The target was the RNase H type-1 domain-containing protein of Araneus ventricosus.

Target sequence: MEEMKGLMIFTDGSKMDGRVGCAFVIFYNKTELDYRKFRLNDSSTVFMAEVIAIQQAVRYVKANDLGQVNIISDSRSALMALSAVEEARDIINNIKEDIKEYKGKITLTWN

Starting antibody Fv, with its heavy (HC) and light (LC) chains each numbered sequentially: VH: QVQLQESGPGLVKPSETLSLTCTVSGFSITGSFLHWVRQAPGKGLEWLGVIVYPIYTKYNTPFTSRLTISVDTSKNQFSLKLSSVTAADTAVYYCARAKSGAFDHWGQGTLVTVSS VL: EIVLTQSPDFQSVTPKEKVTITCRASQSVYDEVHWYQQKPDQSPKLLIKHADELVSGIPSRFSGSGSGTDFTLTINSLEAEDAATYYCQQTFYSPYTFGQGTKLEIK

Structure prediction before any mutation:
Amino acid sequence: MEEMKGLMIFTDGSKMDGRVGCAFVIFYNKTELDYRKFRLNDSSTVFMAEVIAIQQAVRYVKANDLGQVNIISDSRSALMALSAVEEARDIINNIKEDIKEYKGKITLTWN
Amino acid sequence: QVQLQESGPGLVKPSETLSLTCTVSGFSITGSFLHWVRQAPGKGLEWLGVIVYPIYTKYNTPFTSRLTISVDTSKNQFSLKLSSVTAADTAVYYCARAKSGAFDHWGQGTLVTVSS
Amino acid sequence: EIVLTQSPDFQSVTPKEKVTITCRASQSVYDEVHWYQQKPDQSPKLLIKHADELVSGIPSRFSGSGSGTDFTLTINSLEAEDAATYYCQQTFYSPYTFGQGTKLEIK
């Protein structure tokens, strides 16, 4: 019910020709509203690019108070890291804390 | 061709409501990030708010009690209403469209003077 | 609210010289800083988006750099037509904010 009418954000991380980047695209229902792109360090892995894409989406949702948002990733490894009980990587733990602190609701969905 | 054009009265009396309309062309108003910005004479730029019709509206904190941004999709227009104006609200008012955060198209601006 | 502080407030510059304008954010805004040029009695014109992306149709003498809190607009060889006020803007955190402006004049 609330999930059906919320905003959706699709995240992506990629590496092409030695350049690494990530992005998220904001949808309402089936309509693309806008996007953000971020250039990353060329030494970043595709996994880290996917994690950073999710981090940036979460930060954007919080910074703009977007209400209830479903963040969708096709990175099973990033989503498994975010759901794990034990995690040593600071970036993963920071994302978990940001989601927990958010007054609205952020759902992470594997696509 | 993307265009935005502000229209409305250039003179408003104190305590009344300032009302402006932005007519857009060359793109769909539905799902677009549409902003109002103002500039007092000789001063810098001040962001007032954004609408993404029909989903999202956000106003700059000092204006949350006085500002309304709305859309008329049939006319391809979005509007600004600012209630209880004072001389401090005298400014050039701009409408703008954003893509990826950047305001890539602006209207020409319209001066609104608040005076008795 | 994110405060953007530009430097300098004003600069008088000889044509053909290099001009550097800085913008400092009160906290990280990542690369979500954009630069605008505004001439008297005109609306702002987007020059640079996302810190370093030159907008189509803008002369290549304009460039941008930076990330996080420190950003720079550079005009490598100033032309007379570049006399204007320049603003940085951040669009990551609501409310969106502008720097106070940097006015360039030609000597």
């Amino acid at each position: 019910m609330e999930e059906m009418k919320g905003l959706m954000i699709f995240t992506d991380g990629s590496k092409m020709d030695g350049r690494v980047g990530c992005a998220f695209v904001i949808f309402y229902n089936k309509t693309e509203l806008d996007y953000r792109k971020f250039r990353l360090n060329d030494s970043s892995t595709v996994f880290m690019a996917e994690v950073i894409a999710i981090q940036q989406a979460v930060r954007y949702v919080k910074a703009n108070d977007l209400g209830q948002v479903n963040i969708i990733s096709d990175s099973r490894s990033a989503l498994m890291a975010l759901s794990a009980v034990e995690e040593a990587r600071d970036i993963i733990n920071n994302i978990k804390e940001d989601i927990k602190e958010y007054k609205g609701k952020i759902t992470l969905t594997w696509n | 061709q993307v265009q935005l054009q502000e229209s409305g009265p250039g003179l408003v009396k104190p305590s009344e409501t300032l009302s402006l309309t932005c007519t857009v062309s060359g793109f769909s108003i539905t799902g677009s990030f549409l902003h109002w910005v103002r500039q007092a004479p000789g001063k810098g730029l001040e962001w007032l708010g954004v609408i993404v019709y029909p989903i999202y509206t956000k106003y700059n904190t000092p204006f949350t009690s006085r500002l309304t941004i709305s859309v008329d999709t049939s006319k391809n227009q979005f509007s600004l209403k600012l209630s209880s104006v004072t001389a401090a609200d005298t400014a050039v008012y701009y409408c703008a469209r954003a893509k990826s955060g950047a305001f890539d198209h602006w209207g020409q601006g319209t001066l609104v003077t608040v005076s008795s | 609210e994110i405060v953007l502080t530009q430097s300098p407030d004003f600069q008088s510059v000889t044509p053909k010289e290099k001009v550097t304008i800085t913008c400092r954010a009160s906290q990280s805004v990542y690369d979500e800083v954009h630069w605008y040029q505004q001439k008297p009695d005109q609306s702002p014109k987007l020059l640079i988006k996302h810190a370093d992306e030159l907008v189509s149709g803008i002369p290549s003498r304009f460039s941008g750099s930076g990330s996080g809190t420190d950003f720079t607009l550079t005009i490598n060889s100033l032309e007379a037509e570049d006399a204007a006020t320049y603003y940085c803007q951040q669009t990551f955190y609501s409310p969106y904010t502008f720097g106070q402006g940097t006015k360039l004049e030609i000597k």

All structures described here, and all gains, losses and neutral outcomes, were computed rather than measured.

## Design 1: HC I55L

The starting Fv served as the first parent sequence. HC I55L replaced a CDR-H2 isoleucine that lay against target Leu7, Tyr28 and Leu33. For this variant, binding was expected to be weaker than that of the parent sequence, and the edit was dropped. Leucine could not be placed reliably, so a preference for isoleucine's β-branched shape at this hydrophobic patch remained an inference.

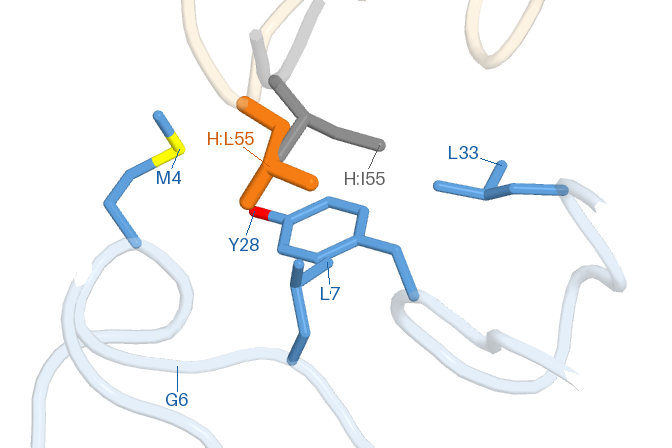
HC I55L near target Leu7, Tyr28 and Leu33, with the old side chain in gray, the new one in orange and target residues in blue. In every panel, a dashed line is a polar contact in that particular model; the text follows the consensus of the predictions, so the two can differ.

## Design 2: HC G31T and K58W

HC G31T altered a CDR-H1 glycine that grazed target Leu33, and HC K58W a CDR-H2 lysine in marginal contact with target Asp65. The variant was predicted to bind far less tightly than the parent sequence and was discarded. No dependable structure emerged. Added bulk at the rim may have interfered, but neither edit could be singled out.

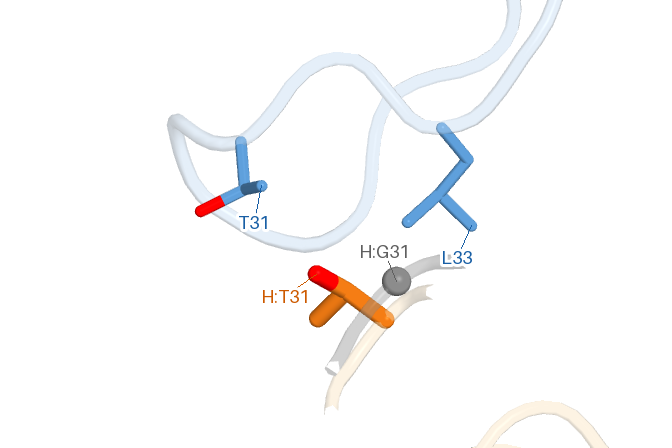
HC G31T beside target Thr31 and Leu33.

## Design 3: HC Y56N

HC Y56N replaced a CDR-H2 tyrosine that hydrogen-bonded to the backbone of target Asn64 and rested on target Leu66. The prediction flagged this complex as probably much looser than that of the parent sequence, so tyrosine stayed. The new geometry was uncertain, but asparagine was presumably too short and polar to supply both interactions.

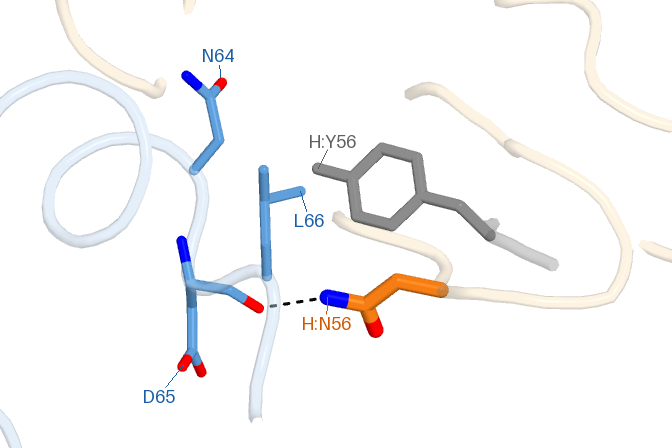
HC Y56N with target Asn64, Asp65 and Leu66.

## Design 4: LC D52Q

LC D52Q neutralized a CDR-L2 aspartate that had no persistent contact with the target. Following this edit, the modelled complex was about equally stable, and the parent sequence was retained. Glutamine found no lasting partner either, which suggested that this side chain contributed little.

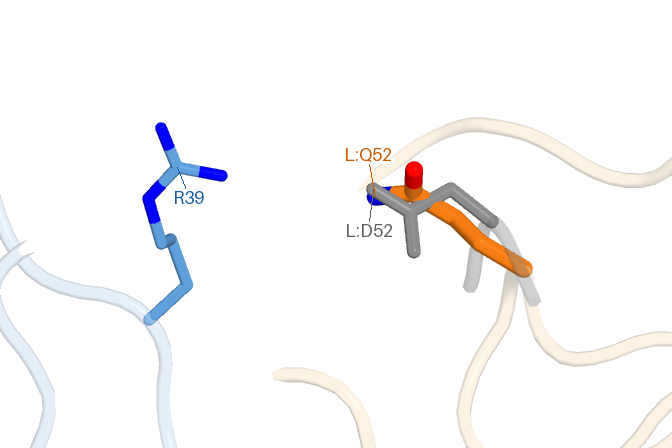
LC D52Q with target Arg39.

## Design 5: LC D31K

LC D31K reversed the charge of a CDR-L1 aspartate that brushed target Lys37 and Phe38. With this edit, the complex was predicted to form less readily, and aspartate was kept. The lysine made no consistent contact, and its positive charge was plausibly unwelcome near target Lys37 and Arg39.

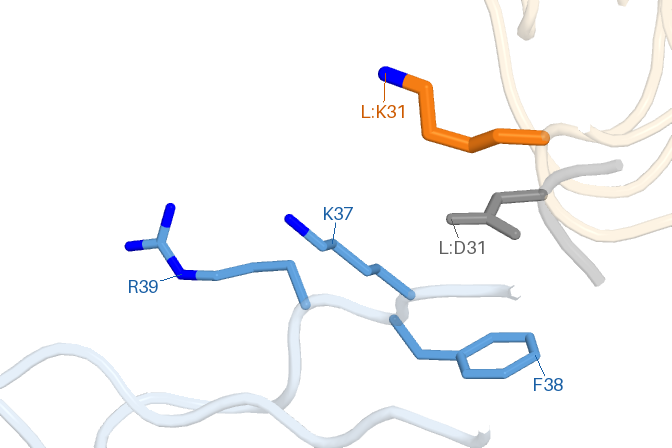
LC D31K near target Lys37, Phe38 and Arg39.

## Design 6: LC E32S

LC E32S replaced a CDR-L1 glutamate that formed a salt bridge with target Arg36. The computed interface was far better than that of the parent sequence, and the edit was carried forward. Serine only grazed the arginine, which now hydrogen-bonded to the backbone of LC Thr91. The smaller side chain may have let target Arg36 settle against CDR-L3. A salt bridge does not always repay the cost of stripping water from its charges.

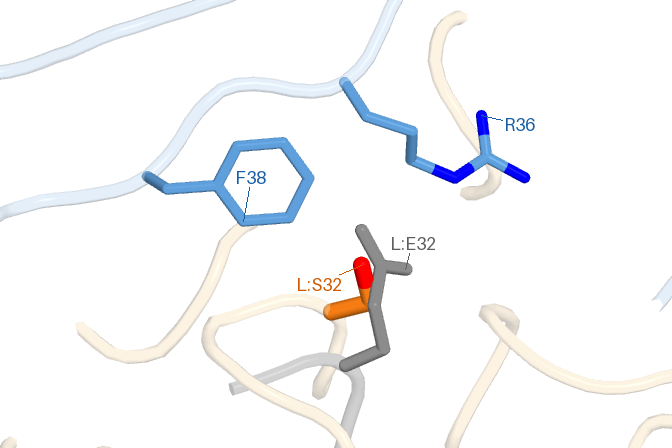
LC E32S beside target Arg36 and Phe38.

## Design 7: HC K99E and S100Y

HC K99E and S100Y changed adjacent CDR-H3 residues. The lysine lightly touched target Asp34, while the serine bonded to that aspartate through its backbone and lay against target Tyr35. Binding of this variant was expected to be weaker than that of the parent sequence, and neither edit was kept.

HC Tyr100 hydrogen-bonded to target Glu32 and contacted target Asp34 and Tyr35, but the backbone bond was gone, and HC Glu99 had no steady partner. Elsewhere, HC Pro54 met target Tyr28 and LC Ser32 bonded to target Arg36, while LC Tyr30 lost its packing against target Arg59. Either the missing backbone bond or a negative charge near target Asp34 could have outweighed the gains.

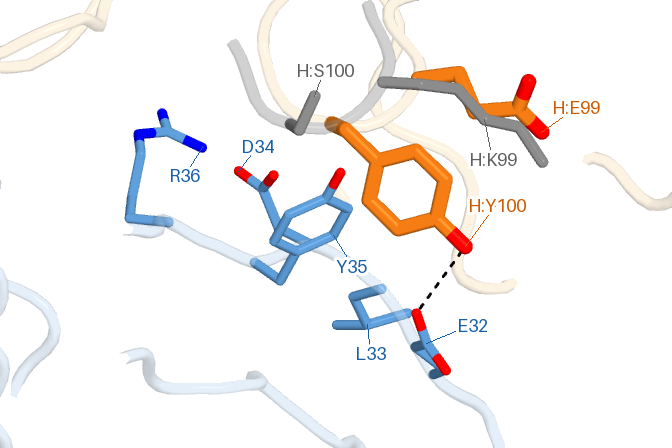
HC K99E and S100Y with target Glu32, Asp34 and Tyr35.

## Design 8: LC F92D

LC F92D replaced a CDR-L3 phenylalanine nestled between Phe38 on a target strand and Arg59, Tyr60 and Ala63 on a target helix. Its backbone also hydrogen-bonded to target Asn64. The variant was predicted to bind much less tightly than the parent sequence and was set aside.

Aspartate formed only a salt bridge with target Arg59, and the antibody shifted. LC Asp31 and His50 engaged target Arg36, HC Ser100 traded packing on target Tyr35 for a bond to its backbone, and LC Tyr30 left target Phe38 and Gln56. New ion pairs apparently could not replace a ring bridging strand and helix.

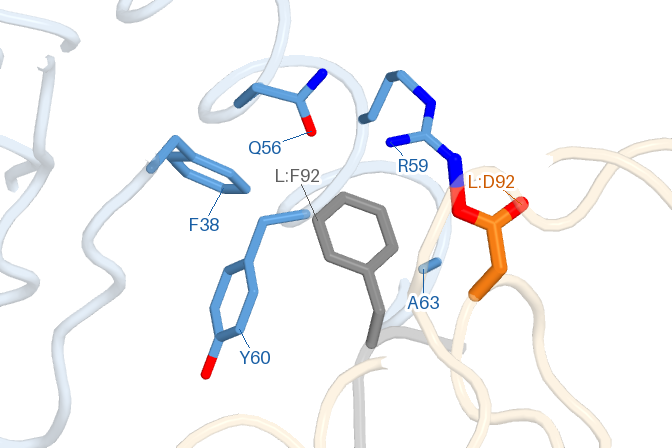
LC F92D among target Phe38, Arg59, Tyr60 and Ala63.

## Design 9: LC Y93H

LC Y93H changed the neighbouring CDR-L3 tyrosine, which covered target Ala63. The modelled complex was flagged as probably looser than that of the parent sequence, and the edit was dropped. Histidine touched the same alanine, so the contacts did not explain the loss, although a smaller, more polar ring might cover that methyl group less well.

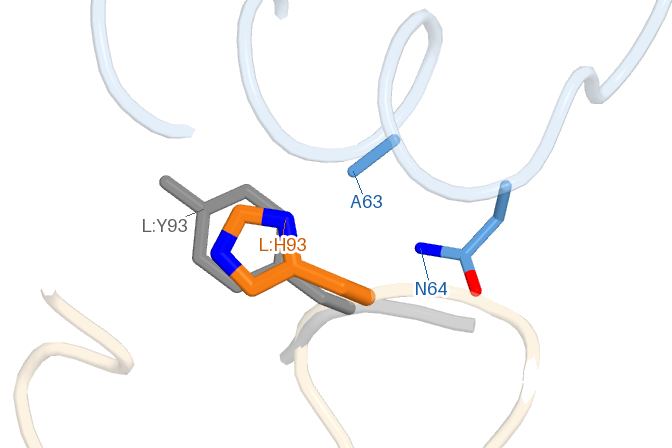
LC Y93H beside target Ala63 and Asn64.

## Design 10: LC F92L

LC F92L put an aliphatic side chain in place of the ring that contacted target Phe38, Arg59, Tyr60 and Ala63. Following this edit, the complex was computed to be far less stable, and the parent sequence stood.

Leucine reached only target Phe38, and its backbone no longer bonded to target Asn64. LC Tyr93 picked up target Gln56 and Arg59, and LC Tyr30 exchanged target Arg59 for Leu40, while HC Tyr56 lost its bond to the target Asn64 backbone. Hydrophobicity alone seemed insufficient without the ring's reach and flat face.

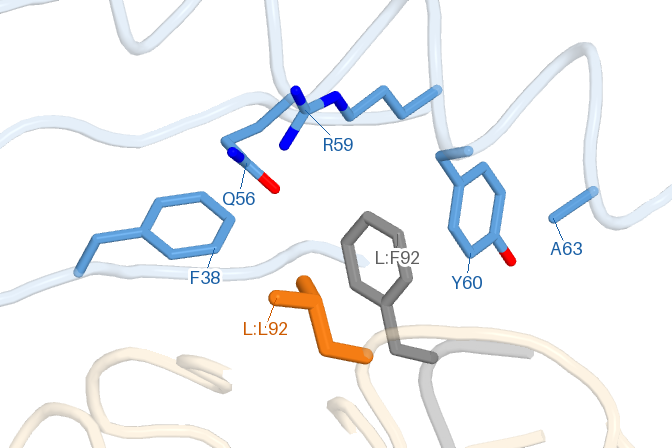
LC F92L among target Phe38, Arg59, Tyr60 and Ala63.

## Design 11: HC F33R

HC F33R replaced a CDR-H1 phenylalanine lying across target Leu33 and Asp34. The edited binder was predicted to form its complex less readily and was not retained. Arginine kept contact with target Asp34 and added a salt bridge, but left target Leu33, which HC Val52 now touched. HC Tyr56 again lost its bond to target Asn64. Nonpolar coverage of this strand was probably worth more than the ion pair.

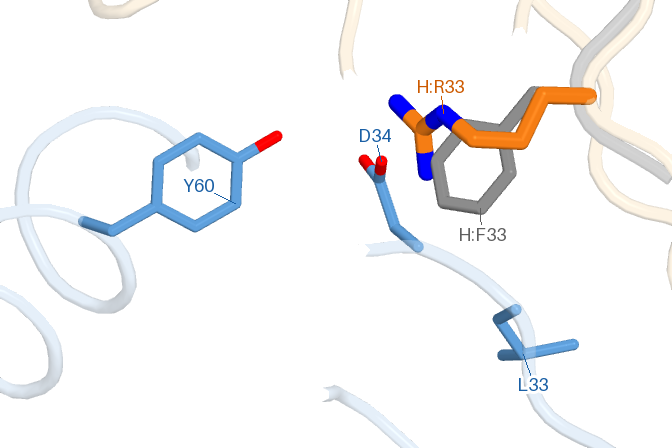
HC F33R with target Leu33, Asp34 and Tyr60.

## Design 12: LC Y30I

LC Y30I replaced a CDR-L1 tyrosine that contacted target Phe38, Gln56 and Arg59 and hydrogen-bonded to that arginine. The computed interface was roughly equal to that of the parent sequence, which remained in place. Isoleucine preserved the first two contacts, while LC Tyr93 and the LC Ser28 backbone took over hydrogen bonding to target Arg59. LC Phe92 exchanged target Phe38 and Ala63 for Phe24. These adjustments appeared to compensate for the missing tyrosine.

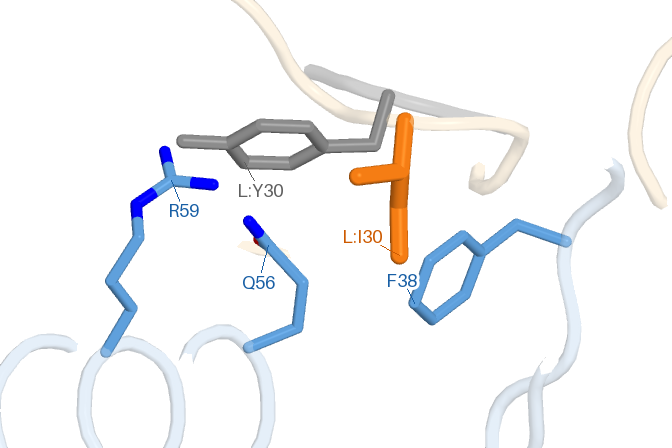
LC Y30I beside target Phe38, Gln56 and Arg59.

## Design 13: HC S32H

HC S32H enlarged a CDR-H1 serine with no sustained target contact. For this variant, binding was expected to be stronger than that of the parent sequence, and the edit was adopted. Histidine made no lasting contact either, although HC Val52 now lay against target Leu33. The effect may have been indirect, through loop shape, but the contacts did not establish a cause.

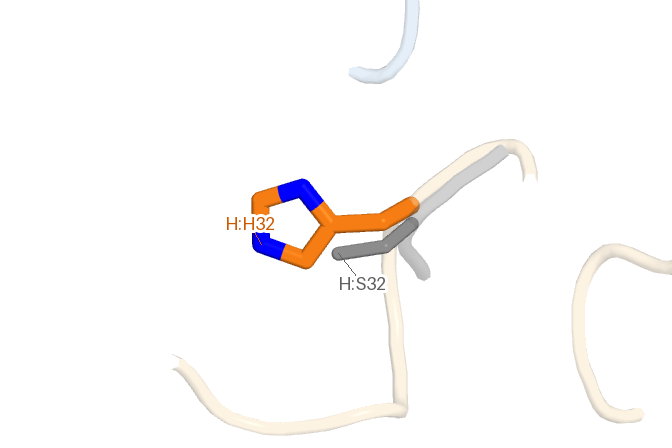
HC S32H, with no target residue close enough to be drawn.

## Design 14: HC G31K and V52S

HC G31K altered the CDR-H1 glycine that skimmed target Thr31, Glu32 and Leu33, and HC V52S the CDR-H2 valine resting on target Leu33. The variant was predicted to bind more tightly than the parent sequence, and both edits were carried forward.

HC Lys31 lay against target Thr31, whereas HC Ser52 scarcely reached target Leu33. HC Phe33 gained contact with target Ile26, and HC Pro54 with target Tyr28. The long lysine may have added surface while the smaller serine let neighbouring residues settle closer, but their contributions could not be separated.

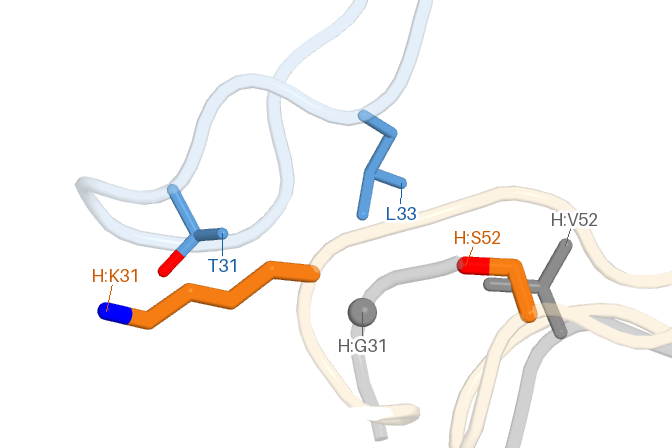
HC G31K and V52S near target Thr31 and Leu33.

## Design 15: LC F92Q

LC F92Q replaced the phenylalanine that now contacted target Phe38, Arg59 and Tyr60 and still bonded through its backbone to target Asn64. The prediction flagged the complex as probably far looser than that of the parent sequence, and the edit was rejected. No reliable arrangement was obtained, but glutamine, like aspartate and leucine, presumably could not substitute for the aromatic ring.

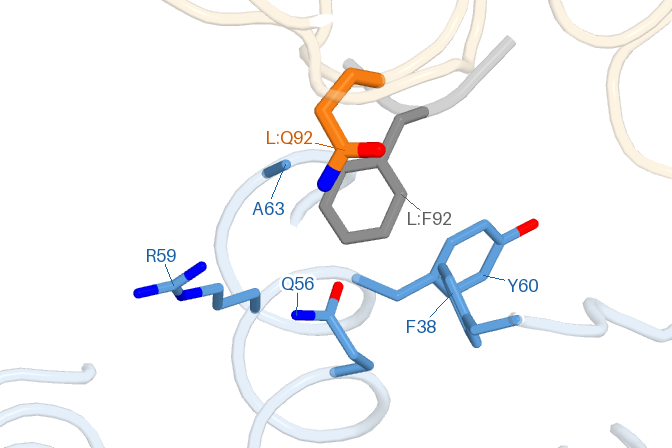
LC F92Q among target Phe38, Arg59 and Tyr60.

## Design 16: HC Y56N and LC Y30S

HC Y56N removed the tyrosine that engaged target Leu66 and the Asn64 backbone, and LC Y30S the one lying on target Phe38, Gln56 and Arg59. Following these edits, the modelled complex was far less stable, and neither was kept. The new residues could not be positioned with confidence. HC Y56N alone had caused a large loss earlier and might have sufficed here, leaving the effect of LC Y30S unknown.

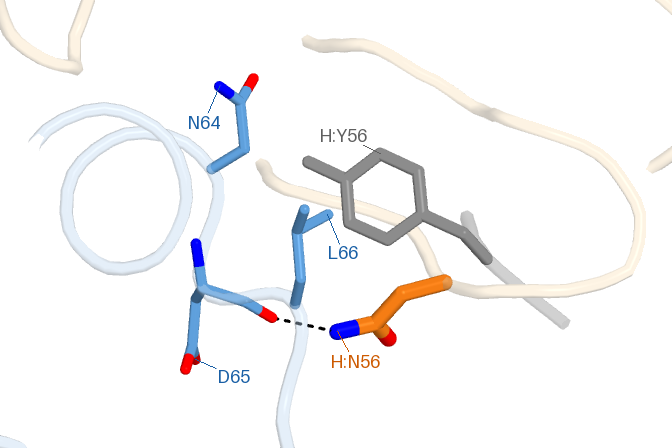
HC Y56N near target Asn64, Asp65 and Leu66.

## What the predictions favored

The best overall was design 14, which combined LC E32S with HC G31K, S32H and V52S. It was predicted to bind far better than the starting Fv, with a confidently modelled interface.

Final sequence: VH: QVQLQESGPGLVKPSETLSLTCTVSGFSITKHFLHWVRQAPGKGLEWLGVISYPIYTKYNTPFTSRLTISVDTSKNQFSLKLSSVTAADTAVYYCARAKSGAFDHWGQGTLVTVSS VL: EIVLTQSPDFQSVTPKEKVTITCRASQSVYDSVHWYQQKPDQSPKLLIKHADELVSGIPSRFSGSGSGTDFTLTINSLEAEDAATYYCQQTFYSPYTFGQGTKLEIK

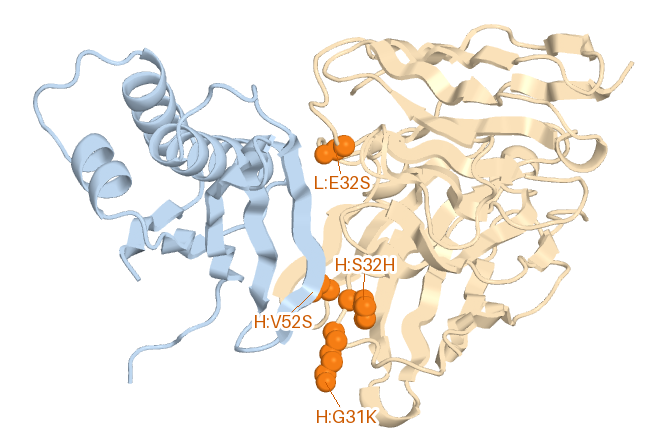
The final complex, with the target in pale blue, the binder in pale orange and side chains that differ from the start as orange spheres.

Around the target helix and the loop following it, the predictions favored aromatic side chains: above all LC Phe92 and HC Tyr56, and also tyrosine over histidine at LC 93. LC 30 accepted either tyrosine or isoleucine. Along the target strands, they favored hydrophobic packing by HC Phe33 and Ile55, together with HC His32 and the pairing of HC Lys31 with Ser52.

Among polar contacts, the preferred design had a small serine at LC 32, with target Arg36 held by LC Tyr96 and the LC Thr91 backbone. The backbone of HC Ser100 and Gly101 engaged target Asp34, while acidic LC Asp31 and Glu53 met the target Arg39 backbone and Lys37, respectively. The predictions disfavored lysine at LC 31, leucine at HC 55, the HC pairs G31T/K58W and K99E/S100Y, and trading a well-packed ring for a salt bridge.